# Editing a minibinder against a Tepidicaulis flagellar protein

The target, a flagellar protein from Tepidicaulis (possibly a single domain of it): MGLNIRLLHGDKCVINGAVITCKSQRTTLSVENFAQVIRAPEILDEKDVSTPTERVYFAVQLMLLEPARHDHHRIFFNTVMAQLLYAFENGEILELLHEAISFVEEEDFYQALKRLKRVLDYEKDLLGQMPALEVAG

The starting design, a 76-residue minibinder: MSETERLRRRVLNFVRFAILVAKANNVDNELYQKLYKIAIRLVSKKQTIEELKELYEKLRKLFKELMEEIAEREKQ

Backbone model:
Amino acid sequence: MGLNIRLLHGDKCVINGAVITCKSQRTTLSVENFAQVIRAPEILDEKDVSTPTERVYFAVQLMLLEPARHDHHRIFFNTVMAQLLYAFENGEILELLHEAISFVEEEDFYQALKRLKRVLDYEKDLLGQMPALEVAG
Amino acid sequence: MSETERLRRRVLNFVRFAILVAKANNVDNELYQKLYKIAIRLVSKKQTIEELKELYEKLRKLFKELMEEIAEREKQ
């Protein structure tokens, strides 16, 4: 049942909204029962948020980190997610977005983030192929 | 959970999401009523996979109309 989390100096993780930073050279944490966990590579820093999908990902992250402001973050999530559903035509991407919507409704933010991460990876691959039009946008 | 029930829950969550978007933008016209009727059907009766796929496509079309309506209202 336990989840082991390895952290190097300066690495962060989030457990049930608590941000944990490794101050030593290395540590391993064991999470012994269910918790919503964001590991260091899955954390999106606010300074790196620009695309609509990154904004939605960040909104779900905030629903986890700031439960007292859940309704505020949910409104923002709904607004940007609606724009994504309108903009995408790819059936595989639409399915991931619908799964994320369902997981947010169930308050399973970790699973929602996993689905949105796959959309982010798709966009990253697409941006790697971008023509000159990206520079104008 | 069966594939049919999984799809039904997904379509239900989509229409609920669309209704929330409509409410947040004060869209209470025929589009809202069509969304609401689909939501009621999904909770009150069982559907086949083919019926669920048809409802999804109808919702997709209605959602696009909703987003276009919202965009038009922002211009006014």

The site was a mostly helical stretch of the target, roughly from Ile75 to Glu106. It offered nonpolar side chains such as Met81, Ala82, Leu85 and Ile101, the rings of Tyr86 and His98, and several glutamates. The binder faced it with its first and third helices. All structures and effects described here come from a computer model's assessment of the interface, not from measurement.

Each design was made from, and compared with, the best one so far, called the working design. Edits always refer to binder residues.

## p.Ala24Gln

The edit p.Ala24Gln was predicted to be beneficial. Ala24, on the first helix, had made no steady contact with the target. Glutamine lay against the target's Ile75 and formed hydrogen bonds with that residue's backbone and with Asn78 and Thr79. Its length and polar tip probably let it use partners that alanine could not reach. The edit entered the working design.

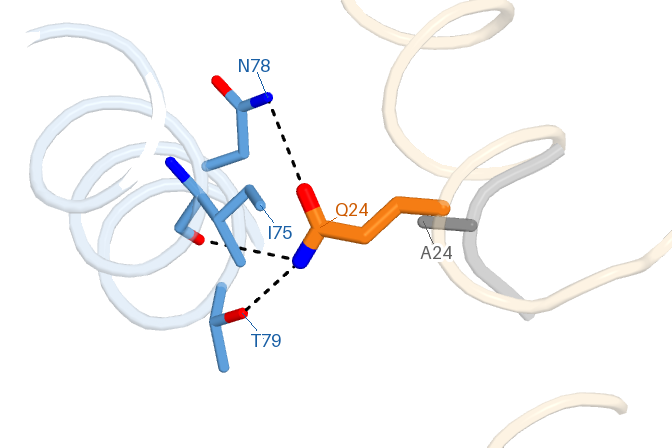
Here p.Ala24Gln is shown with the old side chain in gray, the new one in orange, and target Ile75, Asn78 and Thr79 in blue. These views use one predicted model apiece and draw its polar contacts as dashes; the description keeps to bonds found in a majority of the models.

## p.Phe14Arg, p.Phe17Asn and p.Tyr56Arg

With p.Phe14Arg, p.Phe17Asn and p.Tyr56Arg, the modelled interface deteriorated sharply, and the binder could not be placed reliably. Binder Phe14 and Tyr56 had both touched the target's His98, while Phe17 had covered target Asn78, Met81, Ala82, Leu85 and Ile101. Exchanging these rings for polar side chains may have removed too much nonpolar surface, though no single edit can be blamed.

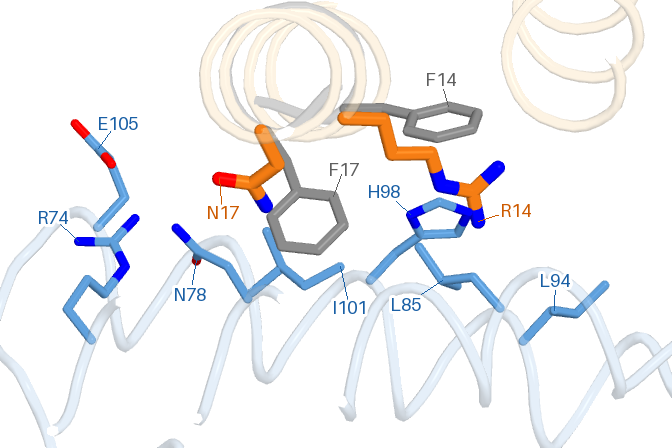
The edits p.Phe17Asn and p.Phe14Arg are laid onto the earlier pose, near target Asn78, Leu85, His98 and Ile101.

## p.Phe17Leu

Carrying p.Phe17Leu alone, the design was predicted to bind worse. Of the broad target patch that phenylalanine had covered, leucine kept only Met81. Binder Val21 gained contact with the target's Asn78, but Gln24 lost its hydrogen bond to the backbone of target Ile75. In these surroundings the smaller side chain seemed to fill the space less well, and Phe17 stayed.

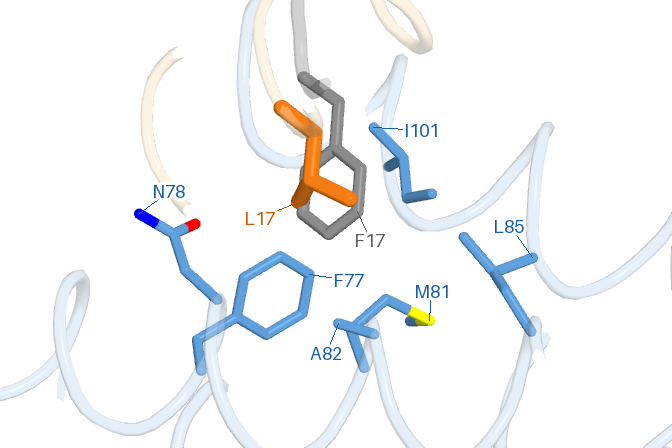
This close-up shows p.Phe17Leu with target Asn78, Met81, Ala82, Leu85 and Ile101.

## p.Gln24Tyr

The edit p.Gln24Tyr was predicted to be harmful. Tyrosine rested against the target's Ile75 and Asn78 but made none of glutamine's hydrogen bonds. A large, rigid ring may fit this spot less comfortably than a flexible amide, so the working design kept Gln24.

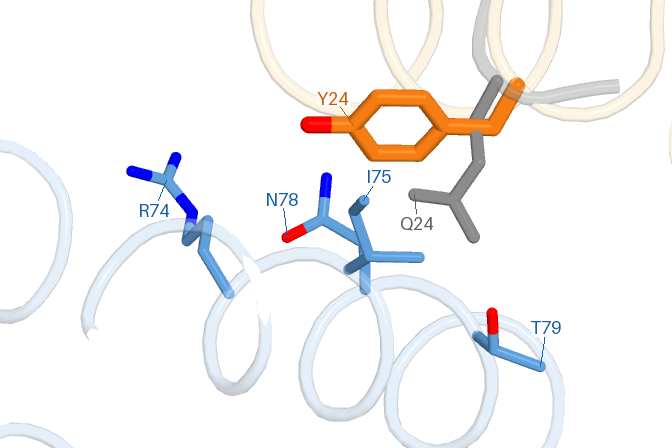
The edit p.Gln24Tyr appears beside target Arg74, Ile75, Asn78 and Thr79.

## p.Arg10His, p.Phe17Lys and p.Leu20Glu

Together, p.Arg10His, p.Phe17Lys and p.Leu20Glu were predicted to be strongly deleterious, leaving no trustworthy binding arrangement. Binder Arg10 had formed a salt bridge with target Glu95 and touched His98, whereas Leu20 had only grazed the target. Burying a charge is costly, so lysine at the largely nonpolar patch under position 17 is a plausible culprit, but it was not tested alone.

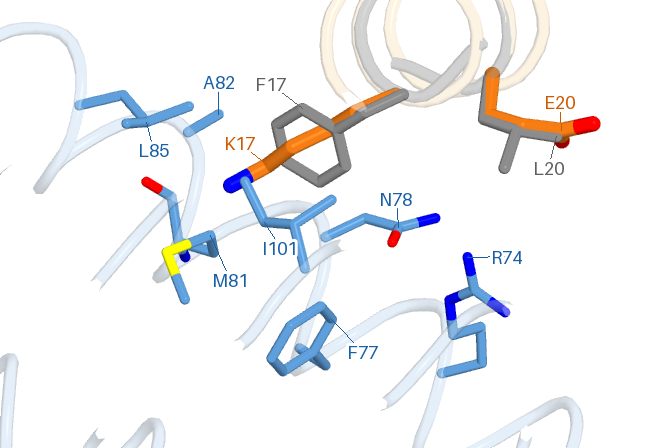
The edits p.Phe17Lys and p.Leu20Glu are overlaid on the earlier pose, near target Arg74, Asn78, Met81 and Leu85.

## p.Phe17Leu and p.Tyr56Ile

Combining p.Phe17Leu with p.Tyr56Ile gave a design predicted to bind far worse. The model no longer settled on a dependable pose. Tyr56, on the third helix, had touched and hydrogen-bonded to the target's His98, and isoleucine has no polar group to offer. Since Leu17 alone had cost less, the edit at position 56 probably deepened the loss.

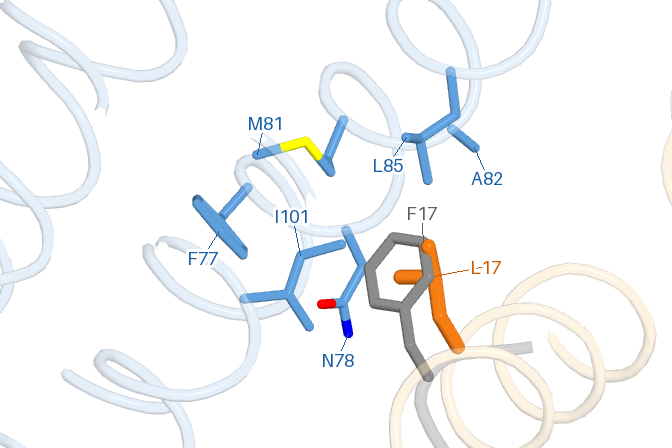
The edit p.Phe17Leu is drawn among target Phe77, Asn78, Met81, Ala82, Leu85 and Ile101.

## p.Arg9Tyr and p.Gln24Ile

The pair p.Arg9Tyr and p.Gln24Ile was predicted to be neutral. Tyr9 replaced a salt bridge to the target's Glu106 with a hydrogen bond and close contact. Ile24 touched target Ile75 and Asn78 without hydrogen bonding, and binder Arg10 lost its bridge to target Glu95. Either these polar links were dispensable or the edits offset each other. Neither edit was kept.

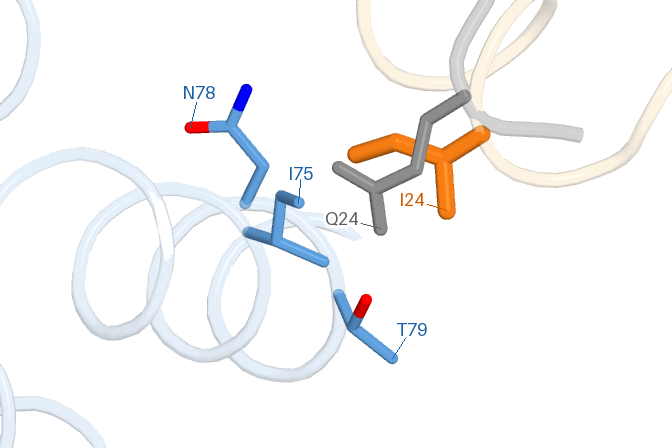
This view shows p.Gln24Ile with target Ile75, Asn78 and Thr79.

## p.Arg10Ile and p.Phe17Leu

With p.Arg10Ile and p.Phe17Leu, the modelled interface improved. Ile10 gave up the salt bridge to the target's Glu95 but stayed against His98, and Leu17 now touched target Asn78 and Ile101. Binder Asn13 also gained contact with target Glu105, and Val21 with Asn78.

Leu17 alone had been predicted to be harmful, so Ile10 made the difference in this background. A compact nonpolar side chain there may have let the first helix settle in a way that suited leucine. Both edits were carried forward.

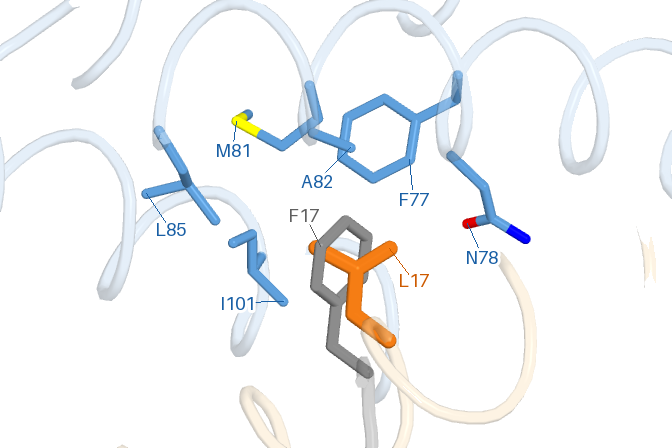
The edit p.Phe17Leu is seen with target Asn78, Met81, Ala82, Leu85 and Ile101.

## p.Asn13Ser, p.Tyr56Arg and p.Glu74Ala

The design with p.Asn13Ser, p.Tyr56Arg and p.Glu74Ala was predicted to bind better. The binder shifted on the target. Asn13 had contacted target Ser102 and Glu105, whereas Ser13 hydrogen-bonded to His98. Position 56 left His98, and its arginine formed hydrogen bonds with the backbone of target Leu85 and Phe88, plus a salt bridge with Glu89. Position 74 made no steady contact before or after.

In the new pose, binder Arg9 left target Glu106 for His98, Ile10 moved to Leu94 and Glu95, and Phe14 lost contact with His98. Arginine is well suited to backbone carbonyls beside an acidic residue, although the gain belongs to the edits as a group. All three joined the working design.

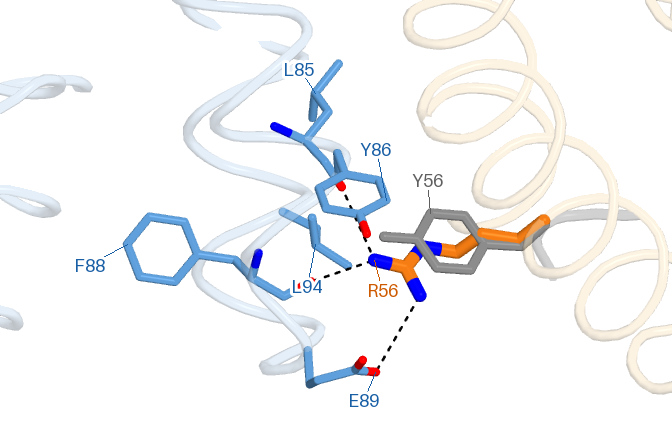
The edit p.Tyr56Arg is shown with the old binder laid onto the new pose, beside target Leu85, Tyr86, Phe88 and Glu89.

## p.Arg16Gln, p.Leu20Asn and p.Met67Ile

The set p.Arg16Gln, p.Leu20Asn and p.Met67Ile was predicted to be very harmful. Gln16 still touched the target's Glu105 but lacked arginine's salt bridge, and position 20 remained marginal. Met67 had brushed target Thr79 and Gln83, while Ile67 met Tyr86.

The pose moved again. Binder Arg6 paired with target Glu99, Arg9 returned to Glu106, and Ile10 went back to His98. The new salt bridges apparently did not make up for the lost arrangement.

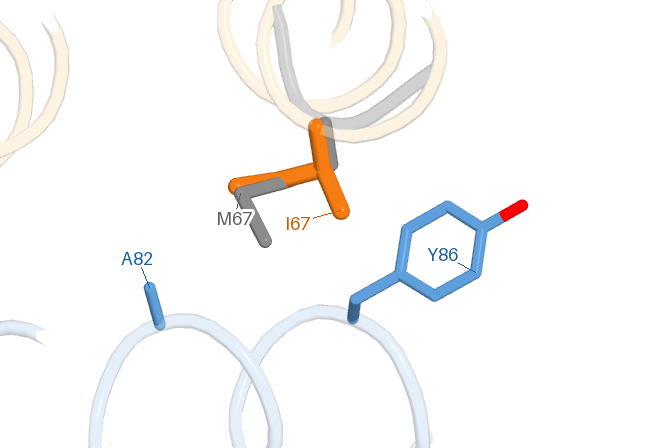
With the old binder laid onto the new pose, p.Met67Ile appears near target Ala82 and Tyr86.

## p.Met67Glu

On its own, p.Met67Glu made the modelled interface deteriorate greatly. Glutamate gained a hydrogen bond to the target's Gln83, where methionine had only lightly met Thr79 and Gln83, so the contacts do not explain the loss. One possibility is that a negative charge is unwelcome near this acidic target. Met67 stayed.

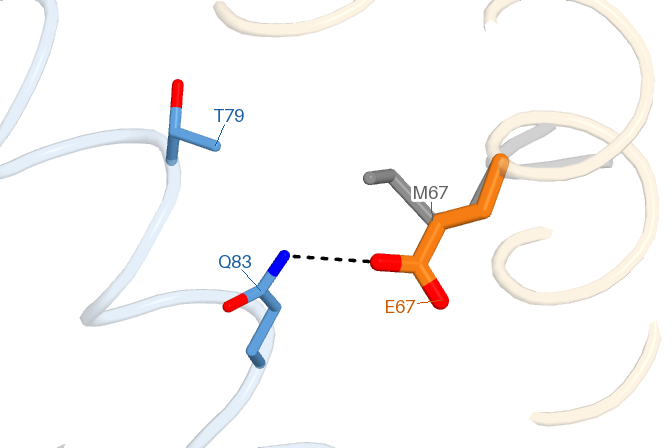
This close-up shows p.Met67Glu with target Thr79 and Gln83.

## p.Arg9Leu, p.Val21Ile and p.Arg60Lys

The edits p.Arg9Leu, p.Val21Ile and p.Arg60Lys were predicted to be harmless as a group. Leu9 kept contact with the target's His98, and Ile21 with Thr79. Lys60 preserved arginine's contact with target Tyr86 and its salt bridge to Glu89, though not the hydrogen bond to the Tyr86 backbone. Binder Gln24 lost its hydrogen bond to target Asn78. Keeping the main contacts seemed sufficient, but with no gain the working design stood.

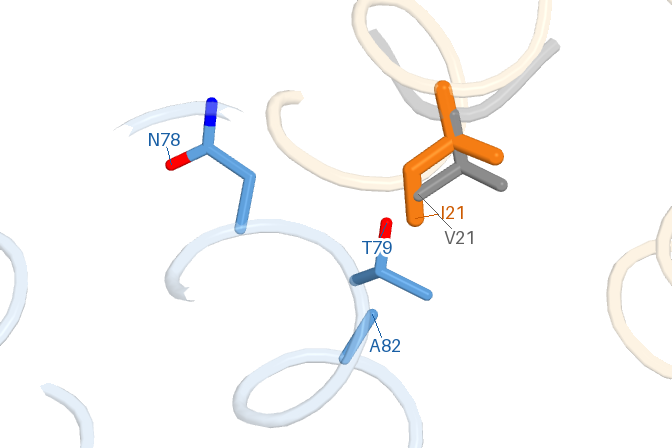
The edit p.Val21Ile is drawn beside target Asn78, Thr79 and Ala82.

## p.Arg6Lys and p.Arg16Lys

Introducing p.Arg6Lys and p.Arg16Lys left predicted binding about the same. Lys16 maintained the salt bridge to the target's Glu105, suggesting that either positive side chain could serve there. Lys6 only skimmed target Glu95, with which arginine had formed a salt bridge. The pair was not adopted.

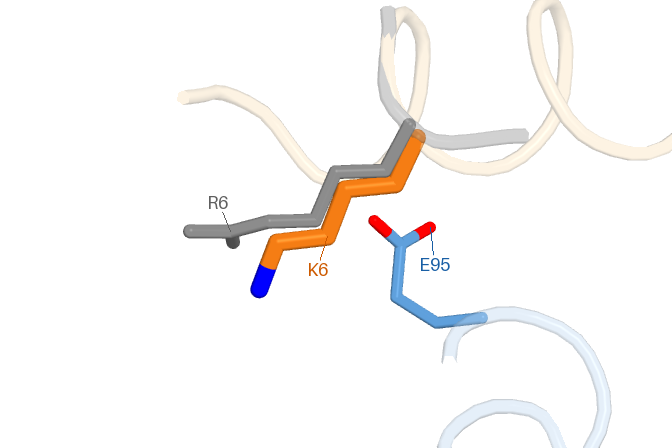
This view shows p.Arg6Lys near target Glu95.

## p.Arg9Leu

Alone, p.Arg9Leu was predicted to be neutral. Leucine lay against the target's His98 as arginine had. In this pose, position 9 appeared to supply surface contact without needing a charge. Arg9 remained in the working design.

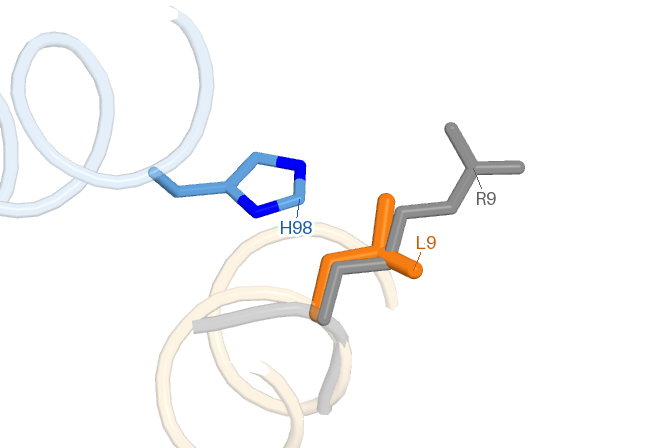
The edit p.Arg9Leu is shown against target His98.

## p.Arg6Tyr, p.Leu20Ser and p.Val21Gln

With p.Arg6Tyr, p.Leu20Ser and p.Val21Gln, the binder was predicted to bind much worse. Position 6 moved from the target's Glu95 to a hydrogen bond with Glu99, and position 21 from Thr79 to Ala82. Ser20, like leucine, hardly reached target Asn78. As the pose shifted, binder Arg9 lost target His98, and Ile10 lost Leu94 and Glu95. That displacement may explain the drop, though its cause cannot be pinned on one edit.

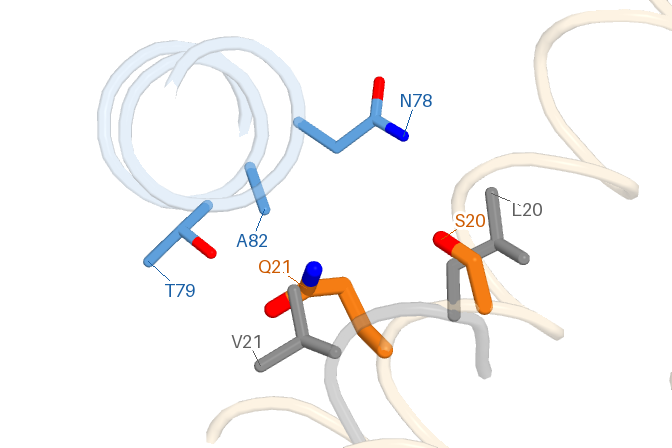
The edits p.Val21Gln and p.Leu20Ser appear with target Asn78, Thr79 and Ala82.

## p.Arg9Leu, p.Phe63Arg and p.Met67Trp

The combination of p.Arg9Leu, p.Phe63Arg and p.Met67Trp was predicted to be severely deleterious. No credible pose emerged. Leu9 had been tolerated alone, which points toward the third helix. There, Phe63 had nestled against the target's Ala82, Gln83 and Tyr86. Arginine would bring a charge to that surface, and tryptophan at position 67 might crowd it.

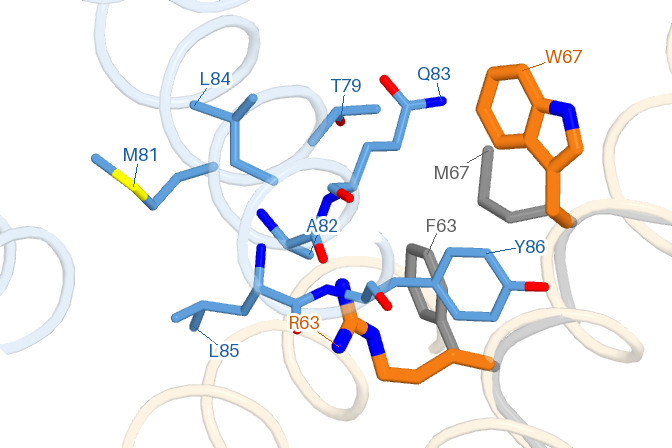
The edits p.Phe63Arg and p.Met67Trp are laid onto the earlier pose, near target Thr79, Ala82, Gln83 and Tyr86.

## p.Arg9Lys, p.Arg60Ala and p.Met67Ile

The modelled interface deteriorated badly with p.Arg9Lys, p.Arg60Ala and p.Met67Ile, and the binder's placement became uncertain. Lysine was a mild change at position 9, beside the target's His98. Alanine, however, could neither pair with target Glu89 nor cover Tyr86 as Arg60 had. That is a likely cost, but Ile67 had also appeared in another design with a large predicted loss.

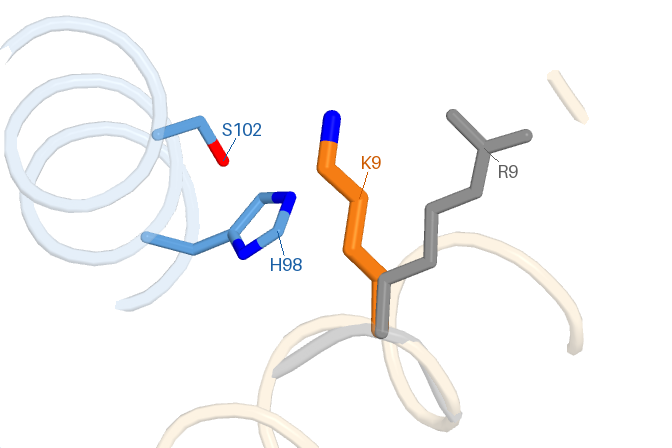
The edit p.Arg9Lys is overlaid on the earlier pose, beside target His98 and Ser102.

## p.Arg6Lys

By itself, p.Arg6Lys was predicted to be harmless. The salt bridge to the target's Glu95 again gave way to a glancing contact. Exposed salt bridges compete with water and often contribute little, which may apply here. The working design kept Arg6.

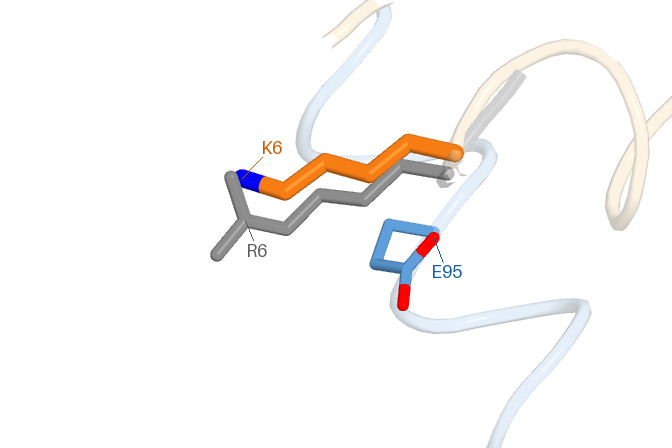
This close-up shows p.Arg6Lys beside target Glu95.

## p.Arg9Ser and p.Phe63Ser

The design with p.Arg9Ser and p.Phe63Ser was predicted to bind far worse. The model could not position it with confidence. Serine is probably too small to replace Arg9 against the target's His98, or Phe63 against Ala82, Gln83 and Tyr86. Losing the ring seems the likelier cause, although neither edit was tested separately.

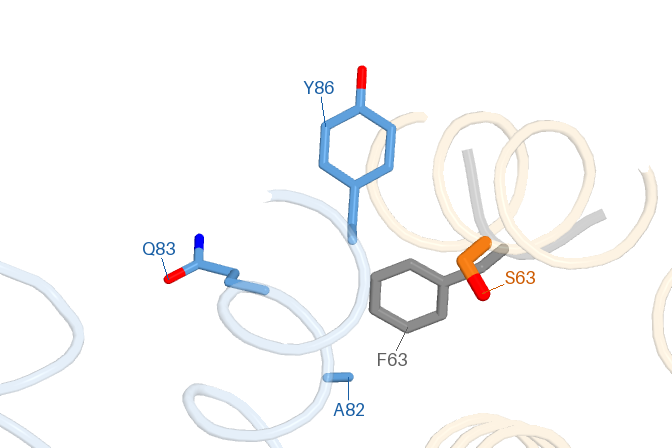
The edit p.Phe63Ser is drawn with target Ala82, Gln83 and Tyr86.

## The resulting design

The best design overall carried p.Arg10Ile, p.Asn13Ser, p.Phe17Leu, p.Ala24Gln, p.Tyr56Arg and p.Glu74Ala. It was predicted to bind far better than the starting design, and its interface was modelled with confidence.

Its sequence: MSETERLRRIVLSFVRLAILVAKQNNVDNELYQKLYKIAIRLVSKKQTIEELKELREKLRKLFKELMEEIAERAKQ

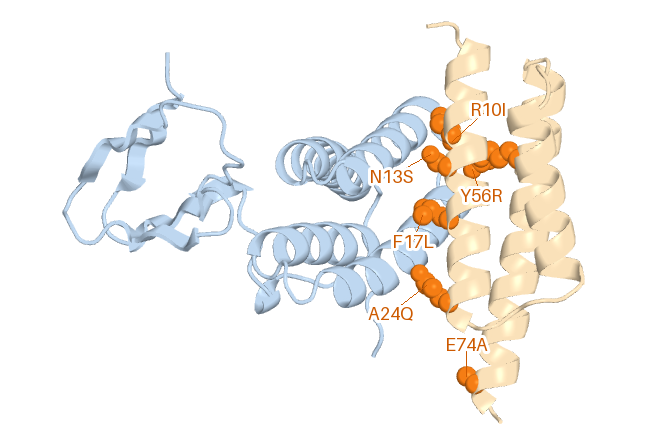
The whole final complex has the target in pale blue, the binder in pale orange, and side chains that differ from the start as orange spheres.

## What this target wants from a binder

The predictions favor a nonpolar center. Binder Leu17 covered target Asn78, Met81, Ala82 and Ile101, Phe14 met Leu85 and Tyr86, and Phe63 met Ala82, Gln83 and Tyr86. Leucine at position 17 was favored only in the company of Ile10, which ended up against target Leu94 and Glu95.

Around that center, they favor positive side chains at binder positions 56 and 60, facing target Glu89 and the nearby backbone, and at 16, facing Glu105. Lysine appeared acceptable at 16 and 60. Glutamine suited position 24, by target Ile75 and Asn78, and serine at 13 supplied a hydrogen bond to His98. There was some latitude at the edge, with lysine tolerated at 6 and leucine at 9.

The predictions argue against tyrosine at 24 and glutamate at 67, each tested alone. Methionine was the safest choice at 67 despite its light contacts. Evidence from combined edits also discourages polar or charged replacements at 14, 17 and 63, isoleucine at 56, and alanine at 60.